Mutating a nanobody against the MATH domain of BTB and MATH domain-containing protein 15

The target is the MATH domain of Caenorhabditis elegans BTB and MATH domain-containing protein 15: EFVFHHTFKDVSQLEDGDFFKSPEEIHYNAEWFILVIRTKDQLEAYLHCDNEKDDNVAWTVDAEFSLKIASSSGSYAMKFQKGCFDGFGLGWNDFVSWDSLTEDFLYDNSFTIEACV

The starting nanobody, numbered sequentially along its chain, is: EVQLVESGGGLVQPGGSLRLSCAASGFSVRYFPMGWFRQAPGQEREFVALIRAGGGRTDYSDSARGRFTISRDNAKNTVYLQMNSLKPEDTGVYFCAAILGIPVNTGGEYDYWGQGTQVTVSS

The predicted pose of the binder on its target:
Amino acid sequence: EFVFHHTFKDVSQLEDGDFFKSPEEIHYNAEWFILVIRTKDQLEAYLHCDNEKDDNVAWTVDAEFSLKIASSSGSYAMKFQKGCFDGFGLGWNDFVSWDSLTEDFLYDNSFTIEACV
Amino acid sequence: EVQLVESGGGLVQPGGSLRLSCAASGFSVRYFPMGWFRQAPGQEREFVALIRAGGGRTDYSDSARGRFTISRDNAKNTVYLQMNSLKPEDTGVYFCAAILGIPVNTGGEYDYWGQGTQVTVSS
Repeated sequence: EFVFHHTFKDVSQLEDGDFFKSPEEIHYNAEWFILVIRTKDQLEAYLHCDNEKDDNVAWTVDAEFSLKIASSSGSYAMKFQKGCFDGFGLGWNDFVSWDSLTEDFLYDNSFTIEACV
Repeated sequence: EVQLVESGGGLVQPGGSLRLSCAASGFSVRYFPMGWFRQAPGQEREFVALIRAGGGRTDYSDSARGRFTISRDNAKNTVYLQMNSLKPEDTGVYFCAAILGIPVNTGGEYDYWGQGTQVTVSS
């Protein structure tokens, strides 16, 4: 089990179809990062895992994980799934509505997502 | 700014070869599954080849298997499709795509697409 987070800044610059990617973090000898995508009325959020050790060796990582977005006041929204990472990021196309993001979770044109694996 | 730019298409005789390139900017191709798709006039876009993030696992359509090879050069941030033994049926516009994520609550996926490069196989 591990936890990491990233604060996405300059959120007003995201347009429909744009995405932000967090820096990678190494946990359990794999690289992990968070990807967020703005669609018309939603913020999508995905967790990615790269467990490549050798170009000739296939890998998978089975994990239970959550992504959480929290306000400065301590309120939060969280989604949880069990998934198999095999080179594709996993997540939700309806993680939080754009209205909820702007009303509840933005601070200084930024928001923070925490991944718990 | 995220861009995918395909190149390397052209006119080739049956049995010939072409190598397509997909140069990416604004993100690193090593972190995402990357694919090639094609569309002939009047037909739906169809899957050709995929290279997954991490591990380099590849998948091919039945029509591509054995003739086409997808590869990735992380240093050049470029994905390739080597096409050998080309047939007239391979004619179409070839698109590069990045697969940004798989949502749990749908069967869909979020893809980012290039503009395409024309491949024509005729005698």

All structures and binding effects described here are predicted by computation, and none has been measured.

1. What does Thr106→His, in the binder's CDR3, do to the interaction? Prediction: The modelled interaction is essentially unchanged, and the starting design remains the incumbent. Threonine only grazes target Asn93, and histidine does the same. The position appears to lie at the edge of the interface, where a larger polar side chain finds little to add.

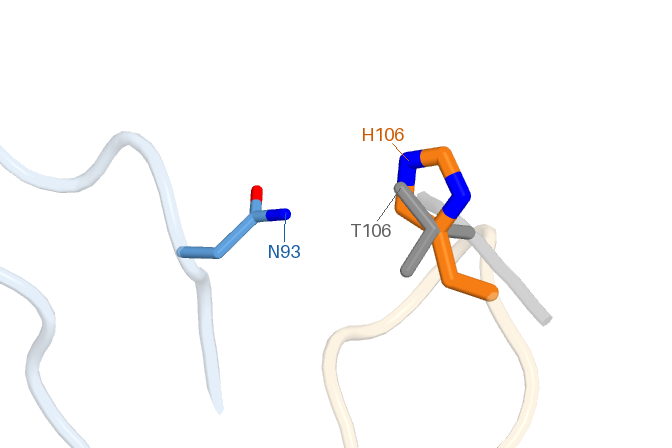
Thr106→His beside target Asn93, with the old side chain in gray, the new one in orange and target residues in blue. These views use one predicted model apiece and draw its polar contacts as dashes; the discussion ignores those that don't recur across predictions.

2. How does the binder fare with Phe32→Asn in CDR1? Prediction: This is a large predicted loss, and the incumbent stays. The phenylalanine ring rests against target Phe33, Leu35 and His48. The mutant cannot be placed reliably on the target, so its contacts are unknown, but a small polar amide is probably a poor substitute for a ring on this largely nonpolar patch.

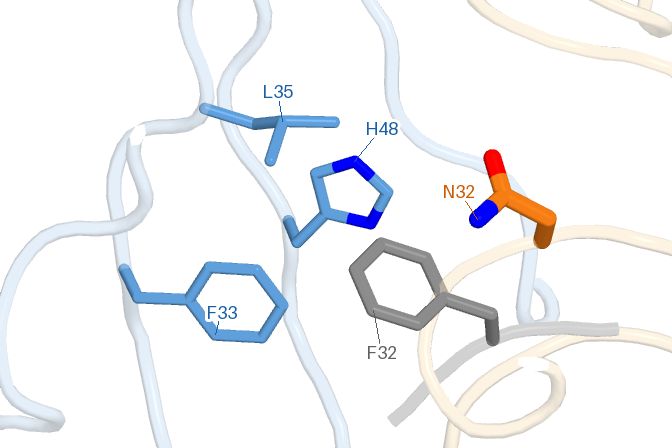
Phe32→Asn with target Phe33, Leu35 and His48.

3. What follows from Tyr110→Gly in CDR3? Prediction: The mutant is expected to be a weaker binder and is set aside. Tyrosine hydrogen-bonds to the backbone of target Gly17 and lies against target Ile37, whereas glycine makes no lasting contact. Binder Arg30 also loses its salt bridges to target Glu31 and Asp50. The likely problem is that contacts are given up with nothing to replace them.

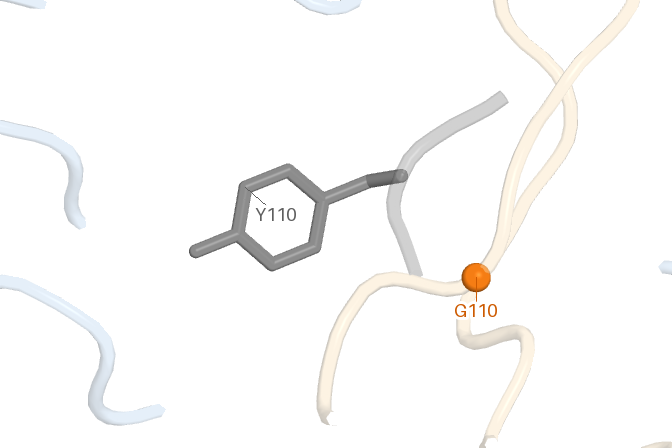
Tyr110→Gly, with the old binder laid onto the new pose and no target residue near enough to draw.

4. What about Tyr110→Ser at the same position? Prediction: The modelled interaction gets stronger, and this mutant becomes the incumbent. Serine also gives up target Gly17 and Ile37, but it hydrogen-bonds to target Glu44 and Tyr46. Elsewhere, the backbone of binder Gly54 bonds to target Asp50, while binder Arg57 and Leu100 meet target Ala58 and Leu35, respectively. The contrast with glycine suggests that the benefit comes from a well-placed hydroxyl more than from removing bulk.

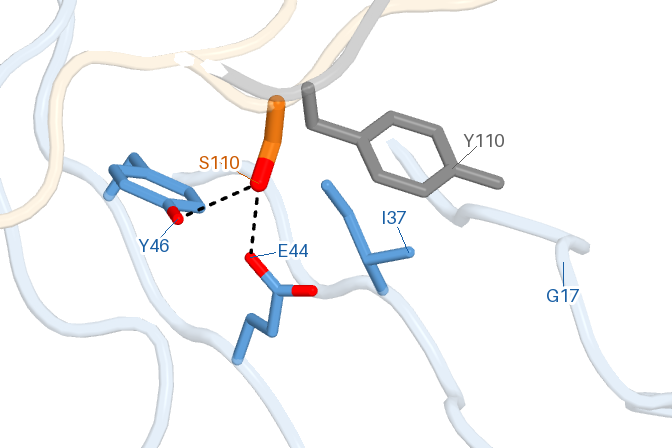
Tyr110→Ser with target Gly17, Ile37, Glu44 and Tyr46.

5. Does Asn105→Asp in CDR3 alter the interaction? Prediction: The mutant is about level with the incumbent and is not kept. Asparagine has no stable partner, while aspartate hydrogen-bonds to target Gln81. Binder Ile102 and Val104 gain contact with target Leu90, but binder Pro103 leaves target Trp92 and the bond from binder Gly54 to target Asp50 disappears. These changes may simply cancel.

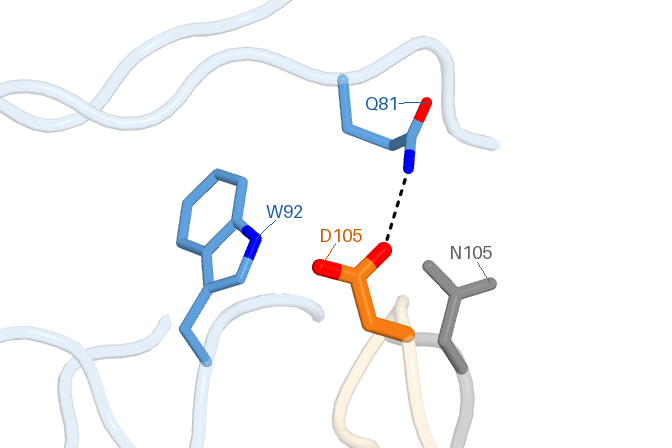
Asn105→Asp with target Gln81 and Trp92.

6. What is the effect of Gly55→Gln in CDR2? Prediction: The mutation is expected to hurt, so the incumbent stands. Glycine skims target Asn51, Asp54 and Trp59, and glutamine adds a hydrogen bond to the backbone of that Asp54. Binder Asn105 picks up contacts with target Trp92, Asn93 and Asp94, while binder Pro103 loses target Trp92. These mostly favorable-looking changes do not explain the result.

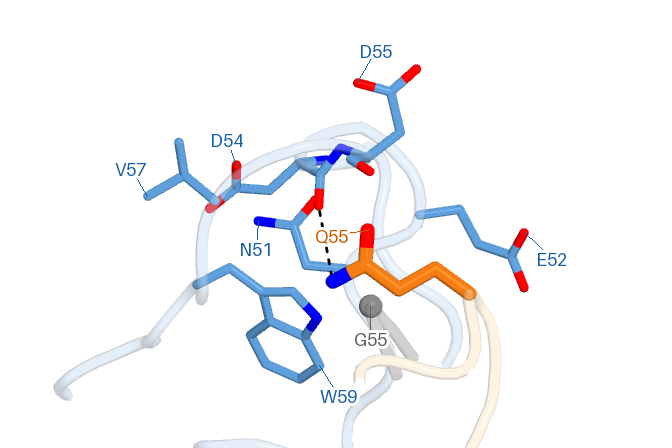
Gly55→Gln with target Asn51, Glu52, Asp54, Asp55, Val57 and Trp59.

7. How does Phe32→Val/Gly55→Gln/Gly101→Tyr/Val104→Phe, spanning all three CDRs, compare with the incumbent? Prediction: It is far inferior by the score and is dropped. No dependable binding geometry emerges. In the incumbent, Phe32 covers the patch around target Phe33, Gly55 and Gly101 make only light contact, and Val104 sits against target Gln81 and Trp92 while pairing its backbone with target Gly91. Lost ring contacts or crowding in CDR3 could be responsible, but no single mutation can be blamed.

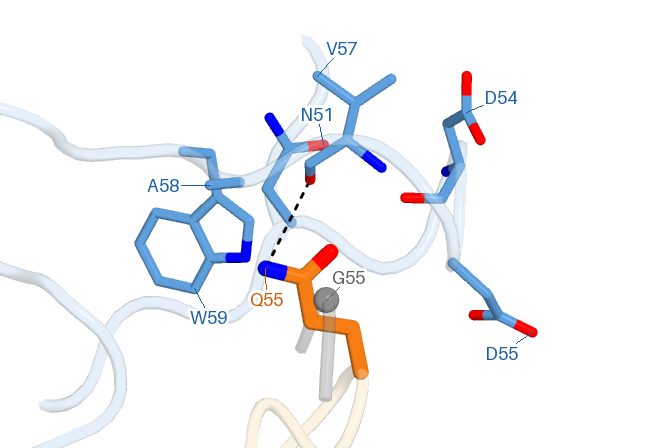
The Gly55→Gln mutation of this mutant, with target Asn51, Asp54, Asp55, Val57, Ala58 and Trp59.

8. What happens with Pro33→Ala in CDR1? Prediction: Little change in binding is expected, and proline stays. Proline touches target Gly87 and Phe88, and alanine retains the contact with Phe88. Binder Ala53 gains a backbone hydrogen bond to target Gly87, while other contacts lapse, including that of binder Leu100 with target Leu35. A small nonpolar side chain seems sufficient here.

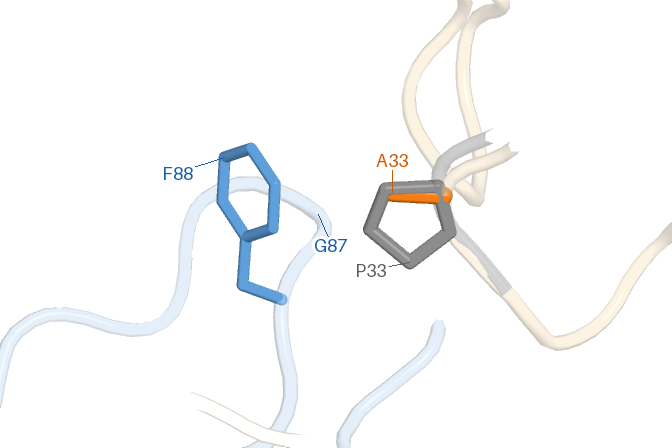
Pro33→Ala with target Gly87 and Phe88.

9. How does Tyr31→Lys in CDR1 affect the binder? Prediction: It brings a predicted gain and is carried forward. Tyrosine lies against target Lys21, Glu24 and Phe33, hydrogen-bonding to the glutamate. Lysine keeps the contact with target Phe33 and forms salt bridges with target Glu24 and Glu31, although binder Gly54 loses its bond to target Asp50. In this background, a positive charge on a flexible chain plausibly suits the acidic patch better than the ring does.

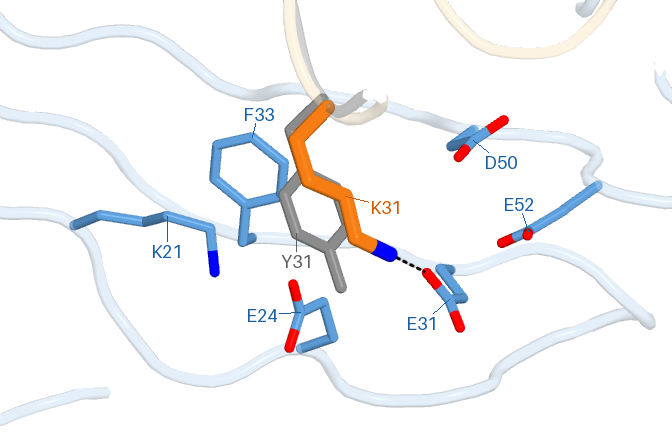
Tyr31→Lys with target Lys21, Glu24, Glu31, Phe33, Asp50 and Glu52.

10. What does Lys31→Val/Phe32→Ile/Ala53→Trp/Leu100→Tyr do across the three CDRs? Prediction: The mutant is expected to be a much weaker binder and is discarded. Its placement is too uncertain to assign new contacts. It removes the charge of Lys31 and the ring of Phe32, and puts large aromatics where Ala53 meets target Gly87 and Leu100 meets target Phe19 and Ile37. Any of these changes could contribute.

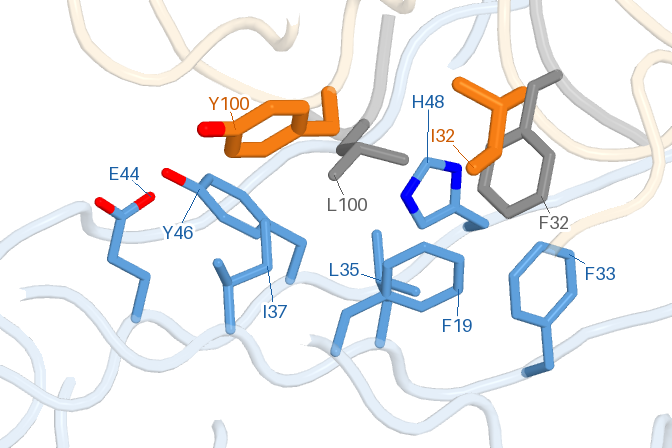
Leu100→Tyr and Phe32→Ile with target Phe19, Phe33, Leu35, Ile37, Glu44, Tyr46 and His48.

11. Where does Lys31→Tyr/Leu100→Met/Gly101→Leu/Val104→Tyr, in CDR1 and CDR3, leave the design? Prediction: The modelled interaction gets much weaker, and the incumbent holds. Again there is no trustworthy pose. The salt bridges of Lys31 are forfeited, but earlier designs dock with tyrosine there, so suspicion falls on CDR3. Its Leu100, Gly101 and Val104 lie by target His48, Tyr46 and Gly91, respectively, and the replacements may together disturb that fit.

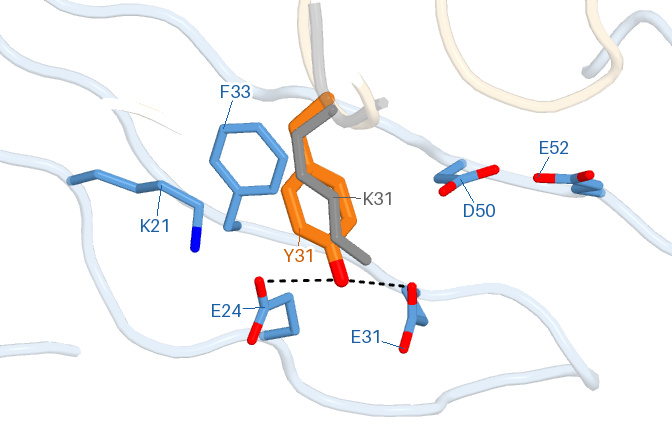
Lys31→Tyr with target Lys21, Glu24, Glu31, Phe33, Asp50 and Glu52.

12. What comes of Phe27→Tyr/Arg30→Lys/Lys31→Arg/Phe32→Val, all in CDR1? Prediction: The result is a large predicted loss, and none of the mutations is kept. Tyr27 loses the contact with target Phe19, and Lys30 loses the salt bridge that arginine makes with target Glu52 in the incumbent. Arg31 preserves the bridges to target Glu24 and Glu31 but comes close to the like charge of target Lys21. Val32 scarcely reaches target Phe33, Leu35 and His48. Even conservative swaps can shed contacts, though their separate costs are unresolved.

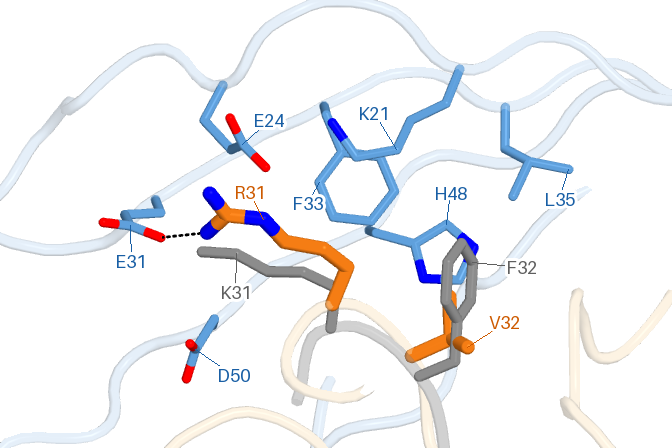
Lys31→Arg and Phe32→Val with target Lys21, Glu24, Glu31, Phe33, Leu35, His48 and Asp50.

13. How does Pro33→Ala behave now that the binder carries Lys31? Prediction: It is again about even by the score, and the incumbent is unchanged. Alanine keeps target Phe88 and lets go of target Gly87, whose backbone bonds to binder Ala53 instead. Binder Arg52 also settles against target Asp86. The repeat suggests that the proline ring is dispensable.

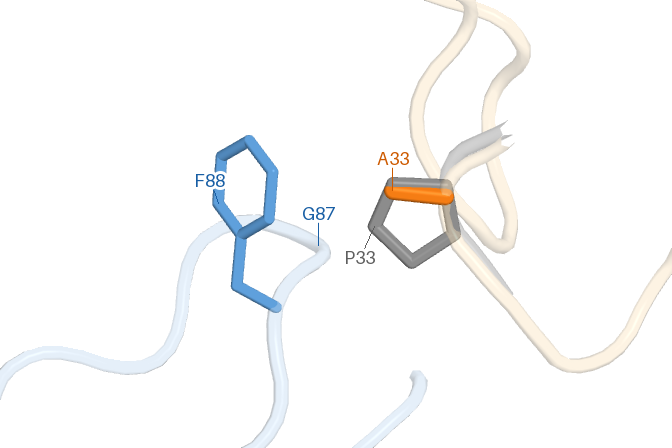
Pro33→Ala beside target Gly87 and Phe88.

14. What is the consequence of Gly101→Ala in CDR3? Prediction: It is expected to hurt greatly, so glycine stays. Glycine lightly brushes target Tyr46 and Gly89, while alanine presses against the tyrosine. Binder Ile102 loses its backbone hydrogen bond to target Gly91, and binder Leu50 and Tyr112 part from target Phe88 and Phe19, respectively. Either there is no room for a methyl group or the loop needs glycine's backbone freedom, as far as can be inferred.

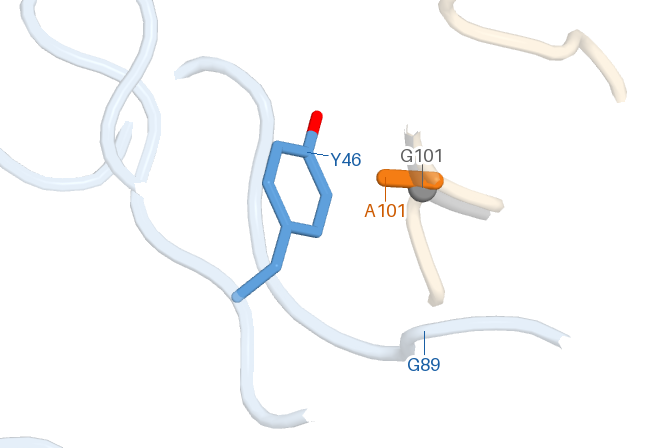
Gly101→Ala with target Tyr46 and Gly89.

15. How does the neighboring mutation Ile102→Trp fare? Prediction: The modelled interaction gets far weaker, and the mutant is rejected. Both residues pair their backbones with target Gly89 and Gly91, but tryptophan loses the contact that isoleucine makes with target Phe88. Binder Arg30 also loses its bridge to target Glu52. A compact branched side chain probably fits beside that phenylalanine in a way the broad indole cannot.

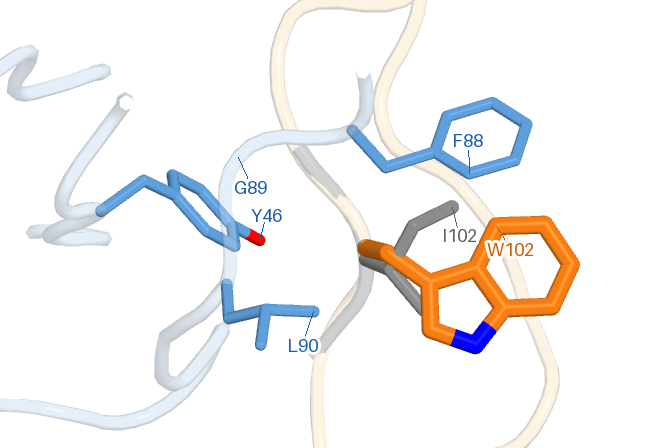
Ile102→Trp with target Tyr46, Phe88, Gly89 and Leu90.

16. What results from Gly55→Gln/Gly56→Asn/Ile102→Val/Pro103→Asp, in CDR2 and CDR3? Prediction: The mutant is expected to be a stronger binder and becomes the incumbent. Where the glycines hardly reach the target, Gln55 rests on target Trp59 and bonds to the backbones of target Trp59 and Asp86. Binder Asn56 pairs its backbone with target Asp55 and hydrogen-bonds to the target's own Asn56. Val102 preserves the contacts of isoleucine. Asp103 gives up proline's contacts with target Tyr46 and Trp92 but bonds to the backbone of target Asn93, despite the like charge of target Asp94 nearby. Binder Arg30 trades its salt bridge for backbone bonds to target Glu52 and Lys53. Fuller engagement of this target loop may explain the gain, but no mutation is isolated, and Gly55→Gln alone is a predicted loss in mutant 6.

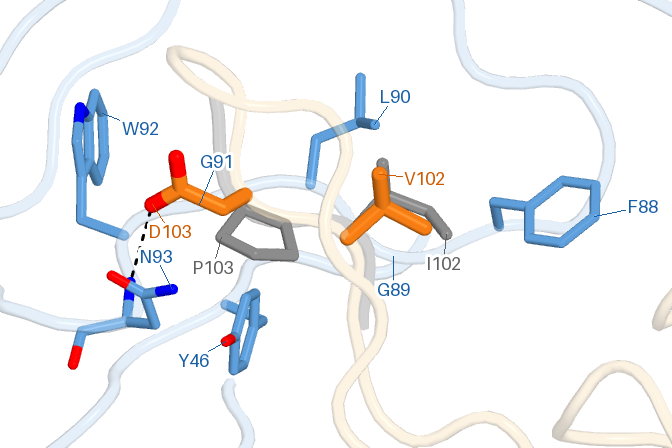
Ile102→Val and Pro103→Asp with target Tyr46 and the target stretch from Phe88 to Asn93.

17. What does the reversal Lys31→Tyr do in this background? Prediction: Modelled binding stays about the same, and lysine is retained. Lysine now bridges to target Glu24, Glu31 and Asp50. Tyrosine lies against those residues and target Lys21 and Phe33, with a hydrogen bond to target Glu31, while binder Arg30 loses contact with target Lys53 and Asp55. Broader surface contact may make up for the missing charge, so the advantage of lysine seems to depend on context.

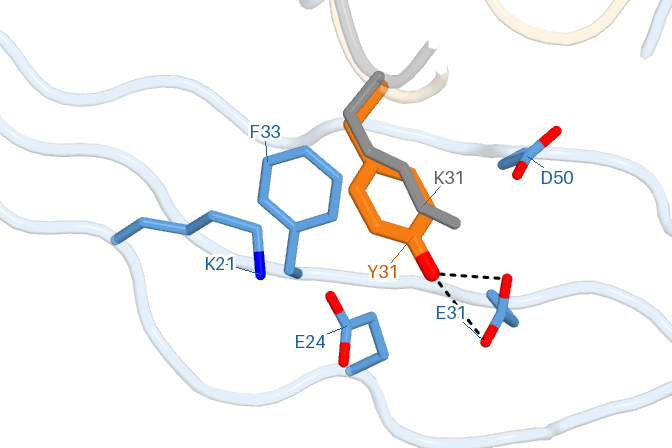
Lys31→Tyr with target Lys21, Glu24, Glu31, Phe33 and Asp50.

18. How does Gln55→Val/Arg57→Gln/Gly101→Ala/Asn105→Met, in CDR2 and CDR3, compare? Prediction: It is far inferior by the score and is not adopted. Val55 touches target Asp55, Asn56 and Val57 but lacks glutamine's hydrogen bonds. Binder positions 57 and 105 stay marginal, Ala101 again presses on target Tyr46, and binder Arg30 loses its hold on target Glu52, Lys53 and Asp55. Gly101→Ala is a likely contributor, given mutant 14, though the others may add to the loss.

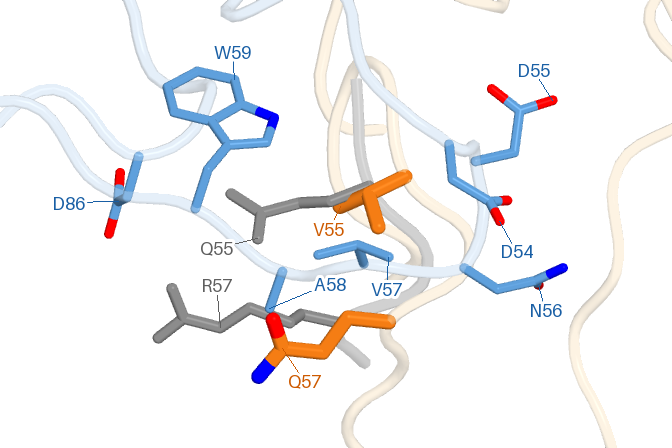
Gln55→Val and Arg57→Gln with target Asp54 through Trp59 and target Asp86.

19. What is the outcome of Lys31→Thr/Asp103→Ser/Ser110→Arg/Tyr112→Pro, in CDR1 and CDR3? Prediction: The modelled interaction gets weaker, and the incumbent remains. Ser103 hydrogen-bonds to target Asn93 and removes the like charge near target Asp94. Arg110 keeps a bond to target Tyr46 and forms a salt bridge with target Glu44. However, Thr31 lacks lysine's salt bridges, Pro112 loses target Phe19, and binder Val104 loosens from target Leu90 and Gly91. The losses apparently outweigh the additions, though they cannot be apportioned.

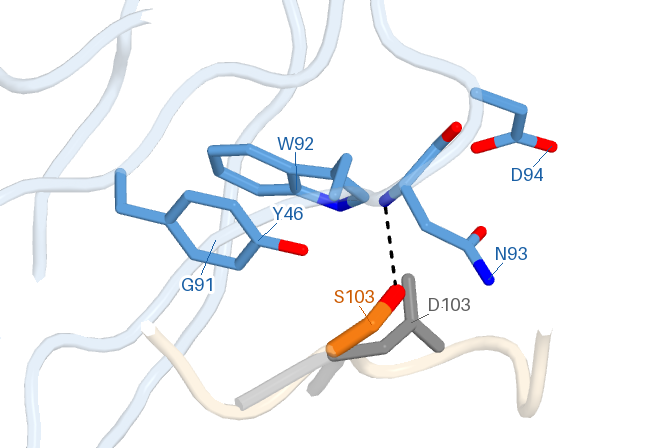
Asp103→Ser with target Tyr46, Gly91, Trp92, Asn93 and Asp94.

The best design overall is mutant 16, which differs from the start by Tyr31→Lys/Gly55→Gln/Gly56→Asn/Ile102→Val/Pro103→Asp/Tyr110→Ser. It is expected to be a much stronger binder than the starting nanobody, and its interface is modelled with confidence.

Its sequence is: EVQLVESGGGLVQPGGSLRLSCAASGFSVRKFPMGWFRQAPGQEREFVALIRAGQNRTDYSDSARGRFTISRDNAKNTVYLQMNSLKPEDTGVYFCAAILGVDVNTGGESDYWGQGTQVTVSS

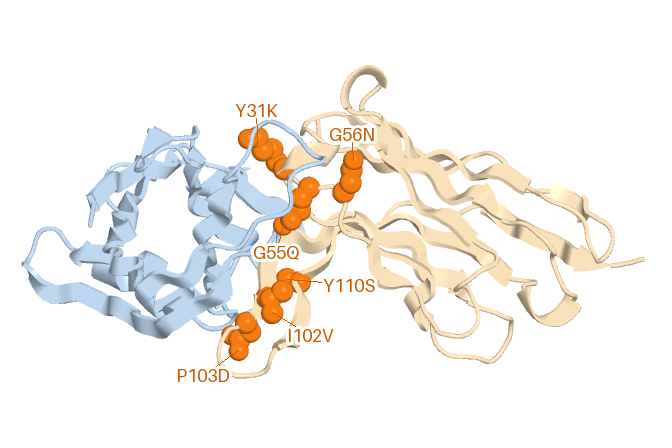
The whole final complex, with the target in pale blue, the binder in pale orange and the side chains that differ from the start as orange spheres.

Against this target, the predictions favor a closely fitted nonpolar center. Binder Phe32 supplies a ring for target Phe33, Leu35 and His48, and binder Leu100 covers target Phe19, Leu35 and Ile37. CDR3 does best with glycine at 101 and isoleucine or valine at 102, where the side chain meets target Phe88. Together with binder Val104, this segment pairs its backbone with target Gly89 and Gly91.

Around that center, the predictions favor polar groups matched to a largely acidic rim. Serine at 110 reaches target Glu44 and Tyr46, and lysine at 31 meets target Glu24, Glu31 and Asp50, although tyrosine does about as well in the final background. Binder Arg30 and Arg52 supply further salt bridges. Binder Gln55, Asn56, Val102 and Asp103 are supported only as a set, while alanine at 33, aspartate at 105 and histidine at 106 make little difference.

The predictions disfavor asparagine at 32, even a methyl group at 101, tryptophan at 102 and glycine at 110. Every combination that replaces binder Phe32 or Gly101 is also a large predicted loss, so these are the residues to preserve first.